# Side-chain swaps in a minibinder against acetyl-CoA carboxylase

The target is acetyl-CoA carboxylase from Lactobacillaceae, possibly a single domain of it.

Target sequence: MHMNKDLDLICQRIDELFLRQYNTRYWLQIVDDPYDKTYNFFFDSLKKAHREKSVPLHTVTIYDLTYLEELVDDIQKHTQLSIQFEGFTGQHWPKSQRIIQRKKHWDE

Starting binder: MTAEEMAKKVVELLEAGKFDEAAEAIYDFAAKHALSEKLKEELREKVKDFVGYVRDFIKEDDATPETVFGQVWKGIPLFHVWLPENN

Co-folded model of the target and the binder:
């Protein structure tokens, strides 16, 4: 397996942050940042009757969708948390050709 | 200035109660690629909505410096969605 410092850091931070609490949902969020040319990762939580919270998890500076696709696949091998993509509307994964982010219909 | 650096500046302005200054800073950062005056107007409205959201978030009794920064840092780069770019 190739050494991947982004993967190691992300998985370690998830394990540190993912402390299951009653009535709380957790997921990961990845934001496309074309200003900095990075992918910004967040650990999100939503406790019942509270506002959604986001904690910065890690910033990936390799700004390449092929790299991101492989990184995401590897992350999903290590965690059951779902991943929400924001800022990727209209983009497709280079390998699988699947849509990265569905358009939000309720926004209209 | 990077989007992360802008996010830190915005947090400082919002926590100082300088909401209009925060909104103008976000607008100036994001508007450099807007192609039309209509898109610039839509961007101003989205910036106002964002600042209002974070202002309300800061008022929550369980808000922390980390989660306030998380809300702002997550949102600043997303303004590219409102610009006519190559996506």
């Amino acid at each position: 397996m190739h050494m991947n410092k982004d993967l190691d850091l992300i998985c370690q931070r998830i394990d540190e942050l993912f402390l299951r609490q009653y009535n709380t949902r957790y997921w990961l969020q990845i934001v496309d940042d074309p200003y900095d040319k990075t992918y910004n990762f967040f650990f999100d939580s939503l406790k019942k009757a509270h506002r959604e919270k986001s904690v910065p998890l890690h910033t990936v500076t390799i700004y390449d969708l092929t790299y991101l696709e492989e990184l995401v696949d590897d992350i999903q091998k290590h965690t059951q948390l779902s991943i929400q993509f924001e800022g990727f509307t209209g983009q497709h994964w280079p390998k699988s050709q699947r849509i990265i982010q569905r358009k939000k219909h309720w926004d209209e | 200035m990077t989007a992360e650096e802008m996010a830190k500046k915005v947090v400082e302005l919002l926590e100082a109660g300088k909401f209009d200054e925060a909104a103008e800073a976000i607008y100036d950062f994001a508007a450099k690629h807007a192609l039309s005056e209509k898109l610039k107007e839509e961007l101003r409205e989205k910036v106002k909505d964002f600042v209002g959201y974070v202002r309300d978030f800061i008022k929550e009794d369980d808000a922390t410096p980390e989660t306030v920064f998380g809300q702002v840092w997550k949102g600043i780069p997303l303004f590219h969605v409102w610009l006519p770019e190559n996506n």

All structures and binding effects described here are computed, and none has been measured.

## 1. V81I

Val81, in the binder's fourth helix, only grazes target Gly87. The V81I variant is predicted to bind more weakly than the starting design, so valine stays. Ile81 rests against target Asp32, Glu86 and Gly87, but other contacts shift: among them, binder Glu4, Phe29 and Leu78 release target Asp36, Tyr35 and Val31, respectively. The extra bulk may unsettle the fit.

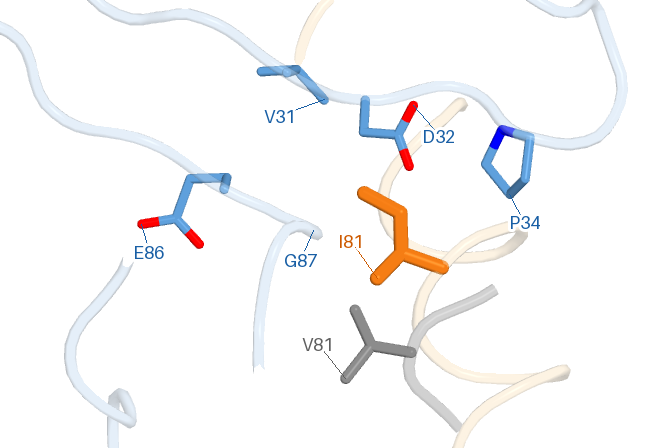
V81I beside target Asp32, Glu86 and Gly87, with the old side chain gray, the new one orange and target residues blue. Here and below, any dashes link polar atoms that lie close in one sampled model; the discussion ignores those that don't recur across predictions.

## 2. P84Y

Pro84, late in the binder's fourth helix, has no lasting contact with the target. Modelled binding of the P84Y variant is far stronger than that of the starting design, and the swap is carried forward. Tyr84 lies against target Pro34 and Tyr35 and makes a backbone hydrogen bond to Tyr35, although binder Ala3, Glu4 and Phe29 lose their contacts. The gain plausibly comes from ring packing, and removing proline may also suit the helix.

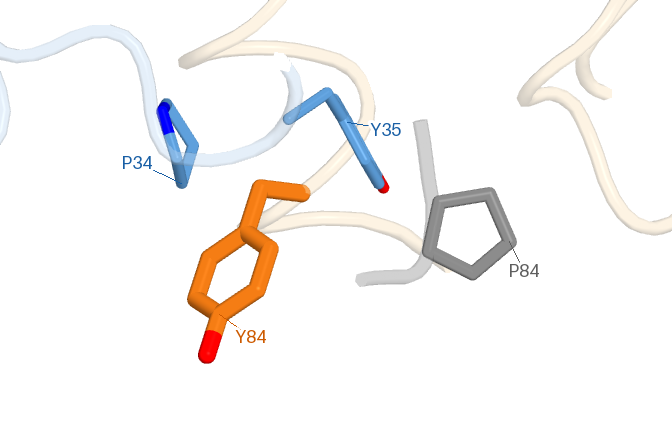
P84Y beside target Pro34 and Tyr35, with the old binder laid onto the new pose.

## 3. G70T

Gly70, in the binder's fourth helix, lightly brushes target Phe42, Ser54 and Pro56. The predicted outcome for G70T is a loss of affinity. Thr70 presses on those residues and target Val55, while binder Asp62 and Phe69 lose their packing against target Lys53 and Pro56. A side chain here probably props the helix away from the target's strands.

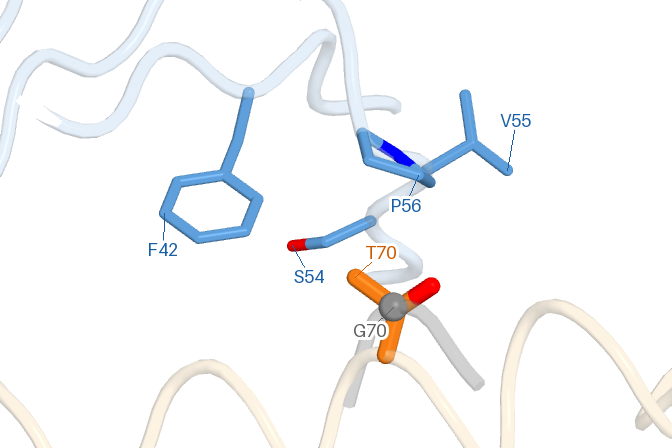
G70T facing target Phe42, Ser54, Val55 and Pro56.

## 4. F57W

Phe57, in the binder's third helix, lies against target Arg51 and Lys53. For binding, F57W is expected to be detrimental. Trp57 keeps the same partners, so the contacts do not explain the loss.

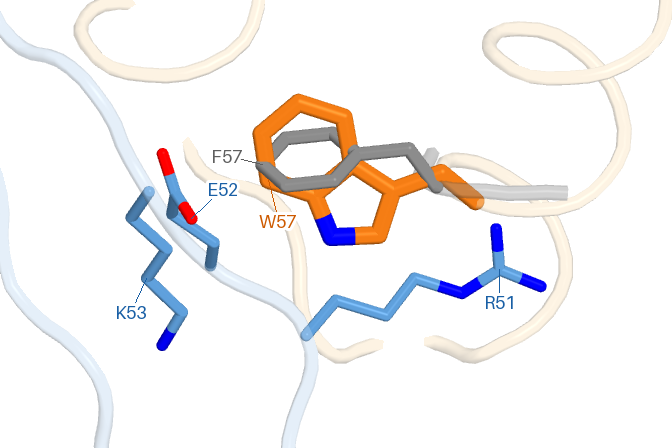
F57W near target Arg51, Glu52 and Lys53.

## 5. D62Y

Asp62, in a binder loop, touches target His50 and forms a salt bridge with Lys53. In the D62Y variant, the computed bond with the target is about as strong as in the best design so far, and the swap is not kept. Tyr62 contacts target His50, Arg51 and Lys53 and hydrogen-bonds to the Arg51 backbone. This may offset losing the salt bridge and binder Glu60's packing against Arg51.

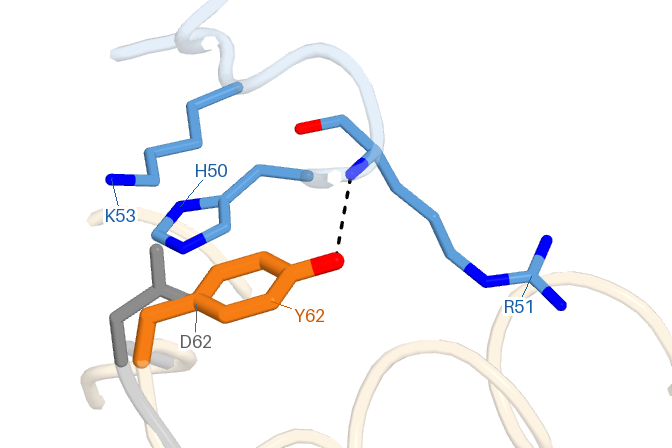
D62Y beside target His50, Arg51 and Lys53.

## 6. G70M

This swap puts a long side chain at binder Gly70, which skims target Phe42, Ser54 and Pro56. Predicted binding of the G70M variant is far weaker than that of the best design so far. Met70 meets target Val55 and Pro56, but binder Asp62 stops packing against target His50 and Lys53, and binder Glu66 loses its salt bridge to target Arg13. As with threonine, there appears to be too little room.

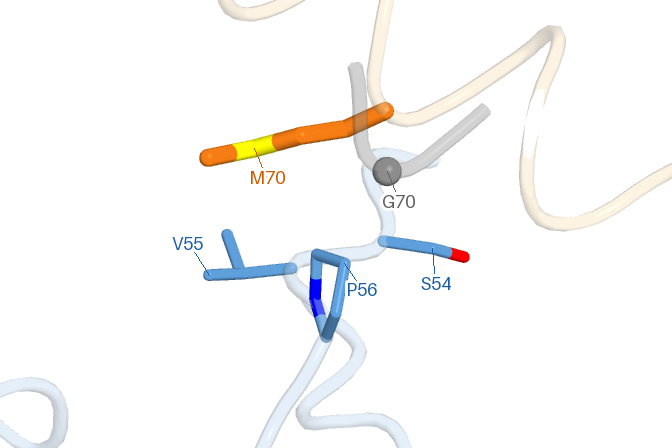
G70M facing target Ser54, Val55 and Pro56.

## 7. V81Y

In the best design so far, binder Val81 rests on target Gly87. For V81Y, the prediction is a drop in affinity. Tyr81 keeps that contact and hydrogen-bonds to target Thr89, but binder Tyr84 loses its backbone hydrogen bond to target Tyr35. Accommodating the ring may disturb a more valuable neighbor.

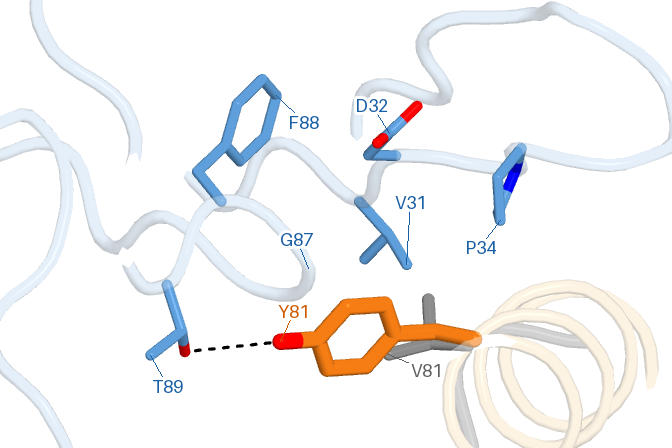
V81Y near target Gly87, Phe88 and Thr89.

## 8. Q71D

Gln71, in the binder's fourth helix, hydrogen-bonds to the backbone of target Glu52. As far as modelled binding goes, Q71D is roughly neutral, so glutamine stays. Asp71 bonds instead to the backbone and side chain of target Ser54, apparently an even trade.

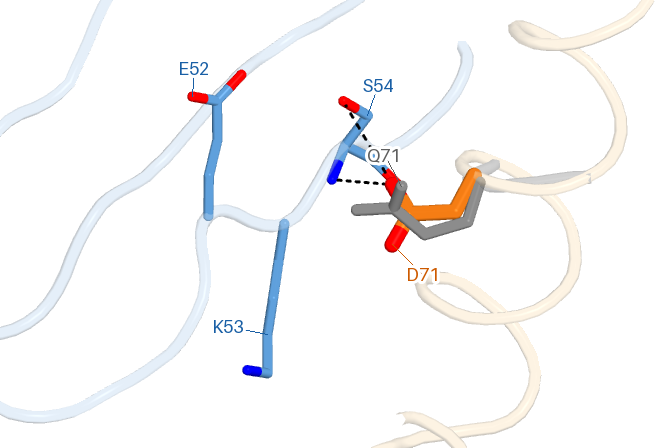
Q71D alongside target Glu52, Lys53 and Ser54.

## 9. V81K

This step replaces binder Val81, which contacts target Gly87, with a long, positively charged residue. The V81K variant is computed to hold the target more weakly than the best design so far. Lys81 gains a salt bridge with target Asp32, contact with Pro34 and a hydrogen bond to the Gly87 backbone. However, binder Leu78 leaves target Glu86, and binder Tyr84 again loses its backbone hydrogen bond. Isoleucine, tyrosine and lysine all add local contacts while costing others, suggesting a size limit.

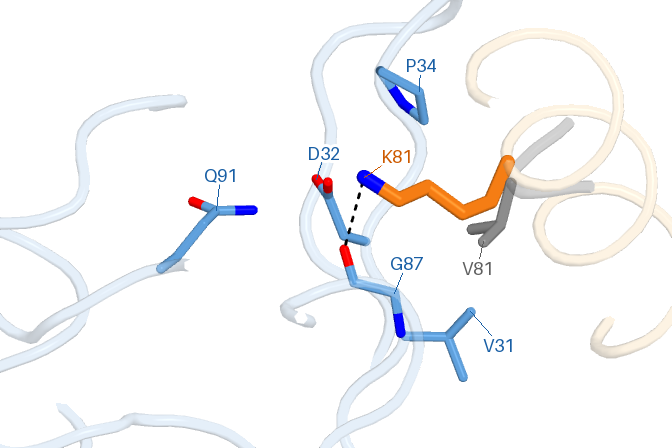
V81K near target Asp32, Pro34 and Gly87.

## 10. N87W

Asn87, the binder's last residue, hydrogen-bonds to target Tyr35. Expected binding of the N87W variant is weaker than that of the best design so far. Trp87 finds no stable partner on the target, so the likely cost is a polar contact given up without replacement.

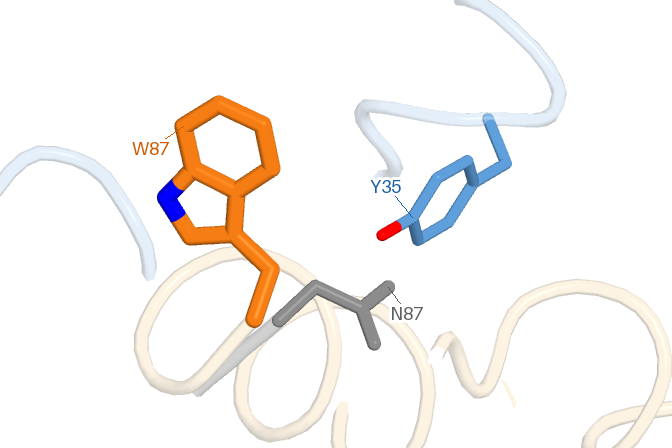
N87W shown with target Tyr35.

## 11. P77L

Pro77 sits within the binder's fourth helix, against target Val31 and Asp33. The predicted outcome for P77L is a gain of affinity, and it joins P84Y in the best design so far. Leu77 keeps those partners and also reaches target Asn40 and Phe42. Elsewhere, binder Ala3, Glu60 and Glu85 gain polar contacts, while binder Leu78 leaves target Val31. Leucine probably covers this partly hydrophobic surface better, and it favors a helix more than proline does.

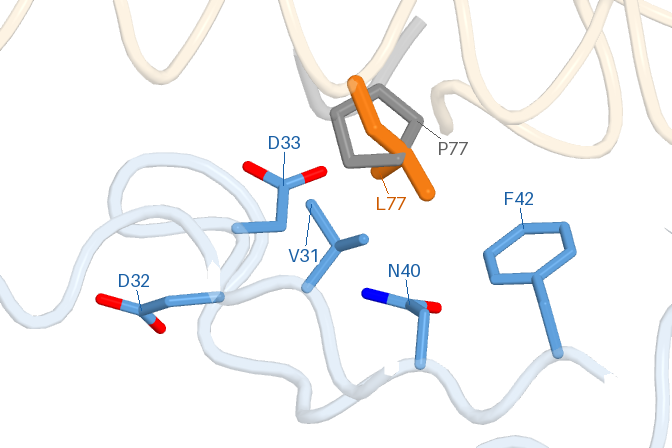
P77L facing target Val31, Asp33, Asn40 and Phe42.

## 12. F57V

This swap removes the ring of binder Phe57, which leans on target Arg51 and Lys53. For binding, F57V is predicted to be about neutral, and it is not adopted. Val57 still reaches both residues, and binder Asp56, Glu60 and Gln71 pick up contacts nearby. The aromatic ring seems dispensable.

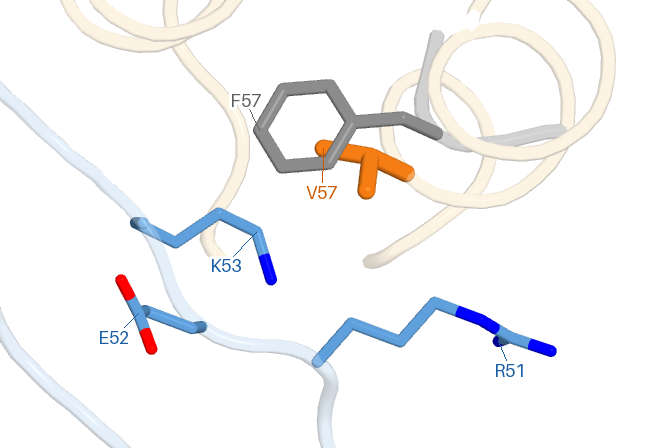
F57V near target Arg51, Glu52 and Lys53.

## 13. Y53H

Tyr53, in the binder's third helix, rests against target Arg51. In the Y53H variant, the modelled bond is about as strong as in the best design so far, which stays unchanged. His53 keeps the packing and adds a hydrogen bond to Arg51. Either polar ring appears adequate beside this arginine.

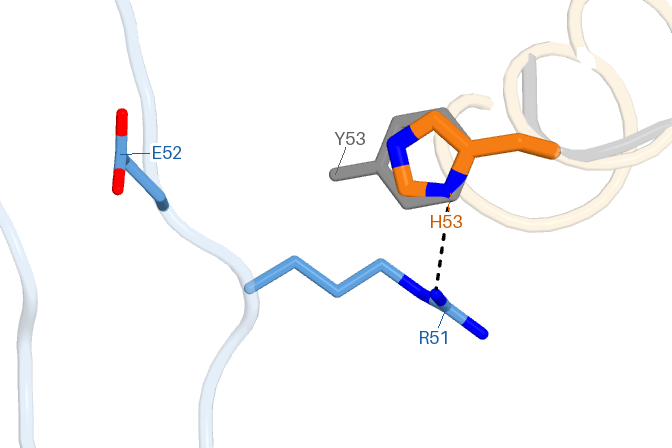
Y53H beside target Arg51 and Glu52.

## 14. W73L

Trp73, in the binder's fourth helix, covers target Phe42 and Pro56. Computed binding of the W73L variant is on par with that of the best design so far, and tryptophan stays. Leu73 touches the same residues, suggesting that a smaller hydrophobic side chain is enough.

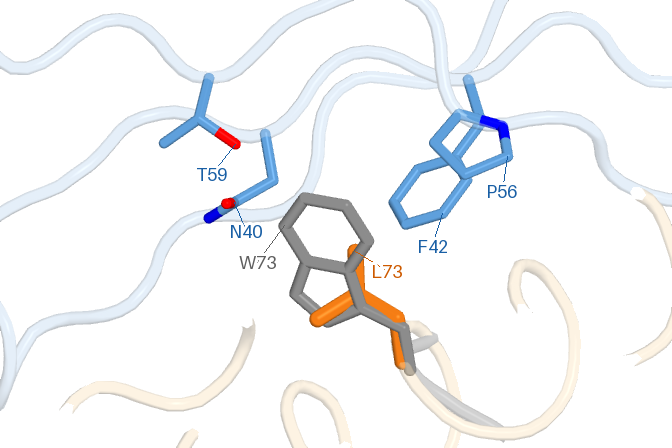
W73L facing target Phe42 and Pro56.

## 15. D61H

Asp61, in a binder loop, makes only glancing contact with target His50. The prediction for D61H is essentially no change in affinity, and the swap is set aside. His61 has no persistent target contact, and binder Glu60 loses its salt bridge to target Lys53. Neither lost interaction seems to contribute much.

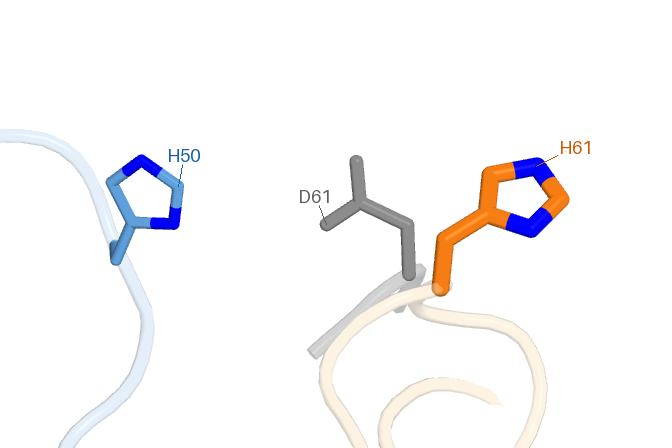
D61H shown with target His50.

## 16. L83I

Leu83, in the binder's fourth helix, just brushes target Tyr35. As far as predicted binding goes, L83I is about neutral, so leucine stays. Ile83 settles against Tyr35, but the added contact is presumably too modest to matter.

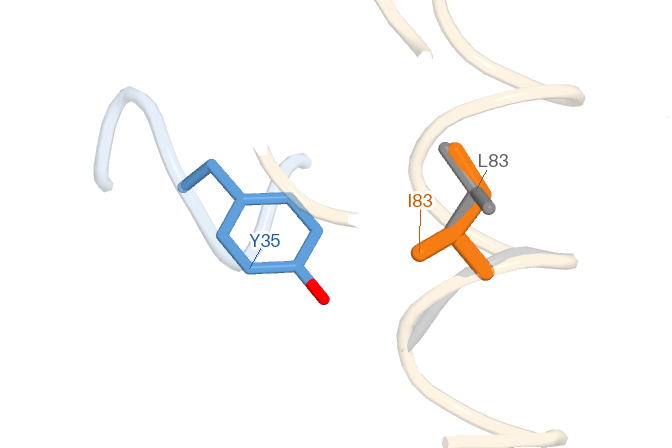
L83I beside target Tyr35.

## 17. F57L

This step puts leucine in place of binder Phe57, which contacts target Arg51 and Lys53. The F57L variant is expected to bind about as strongly as the best design so far, and it is not kept. Leu57 retains both partners, while binder Gln71 moves its hydrogen bond from the backbone of target Glu52 to that of Ser54. Like valine, leucine apparently offers enough nonpolar surface for these long side chains.

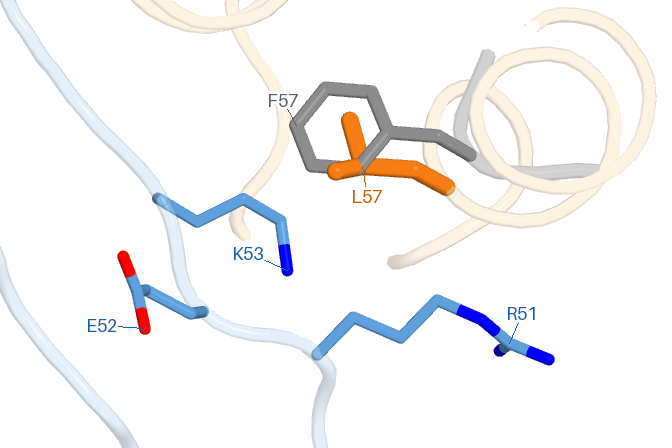
F57L near target Arg51, Glu52 and Lys53.

## 18. Q71I

This swap makes binder Gln71, which hydrogen-bonds to the target's Glu52 backbone, nonpolar. Modelled binding of the Q71I variant is on par with that of the best design so far, so glutamine stays. Ile71 only grazes target Glu52 and Ser54, and binder Glu60 loses its salt bridge to target Lys53. A hydrogen bond from position 71 appears optional.

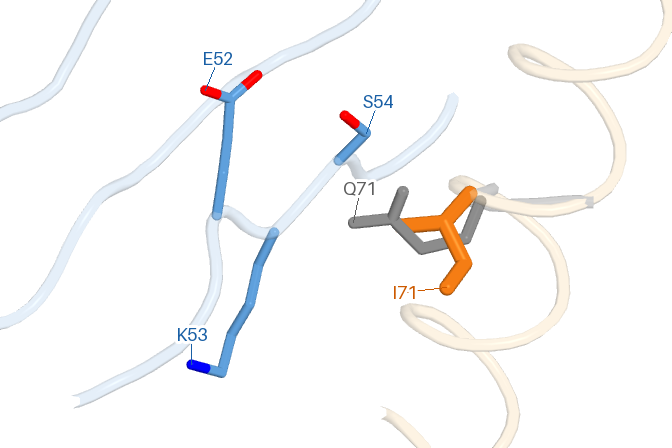
Q71I alongside target Glu52, Lys53 and Ser54.

## What the target wants from a binder

The best design overall is P77L/P84Y. It is predicted to bind far better than the starting design, and its interface is modelled with confidence.

Final binder: MTAEEMAKKVVELLEAGKFDEAAEAIYDFAAKHALSEKLKEELREKVKDFVGYVRDFIKEDDATPETVFGQVWKGILLFHVWLYENN

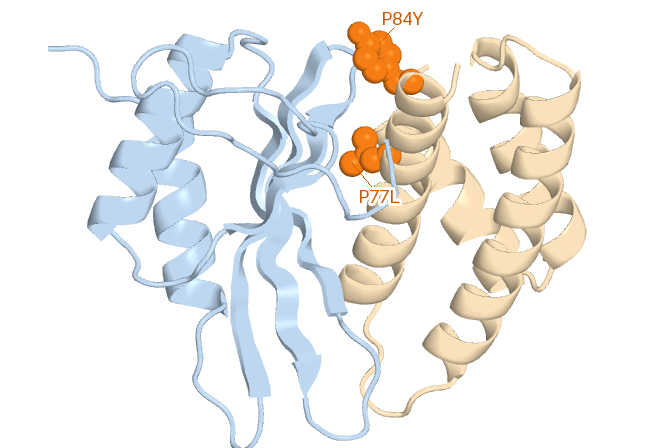
The final complex, with the target pale blue, the binder pale orange and the P77L/P84Y side chains as orange spheres.

The predictions favor a fourth helix that lies close against the target's strands. Both gains replace a proline in this helix: leucine at binder position 77 reaches target Val31 and Phe42, and tyrosine at 84, the larger gain, meets target Pro34 and Tyr35. The close fit appears to need glycine at binder position 70 and a compact valine at 81, while asparagine at 87 is preferred to tryptophan. Binder Lys74 forms salt bridges with target Asp44 and Glu52, though no swap tests their importance.

Other binder positions are more forgiving in the predictions. Position 57 accepts phenylalanine, leucine or valine, and 73 accepts tryptophan or leucine. The swaps tried at 53, 61, 62, 71 and 83 make little difference.

The predictions disfavor added bulk at 70 or 81 and tryptophan at 57 or 87. At 70 and 81, every replacement gains contacts of its own while other residues lose theirs, so a swap is best judged across the whole interface.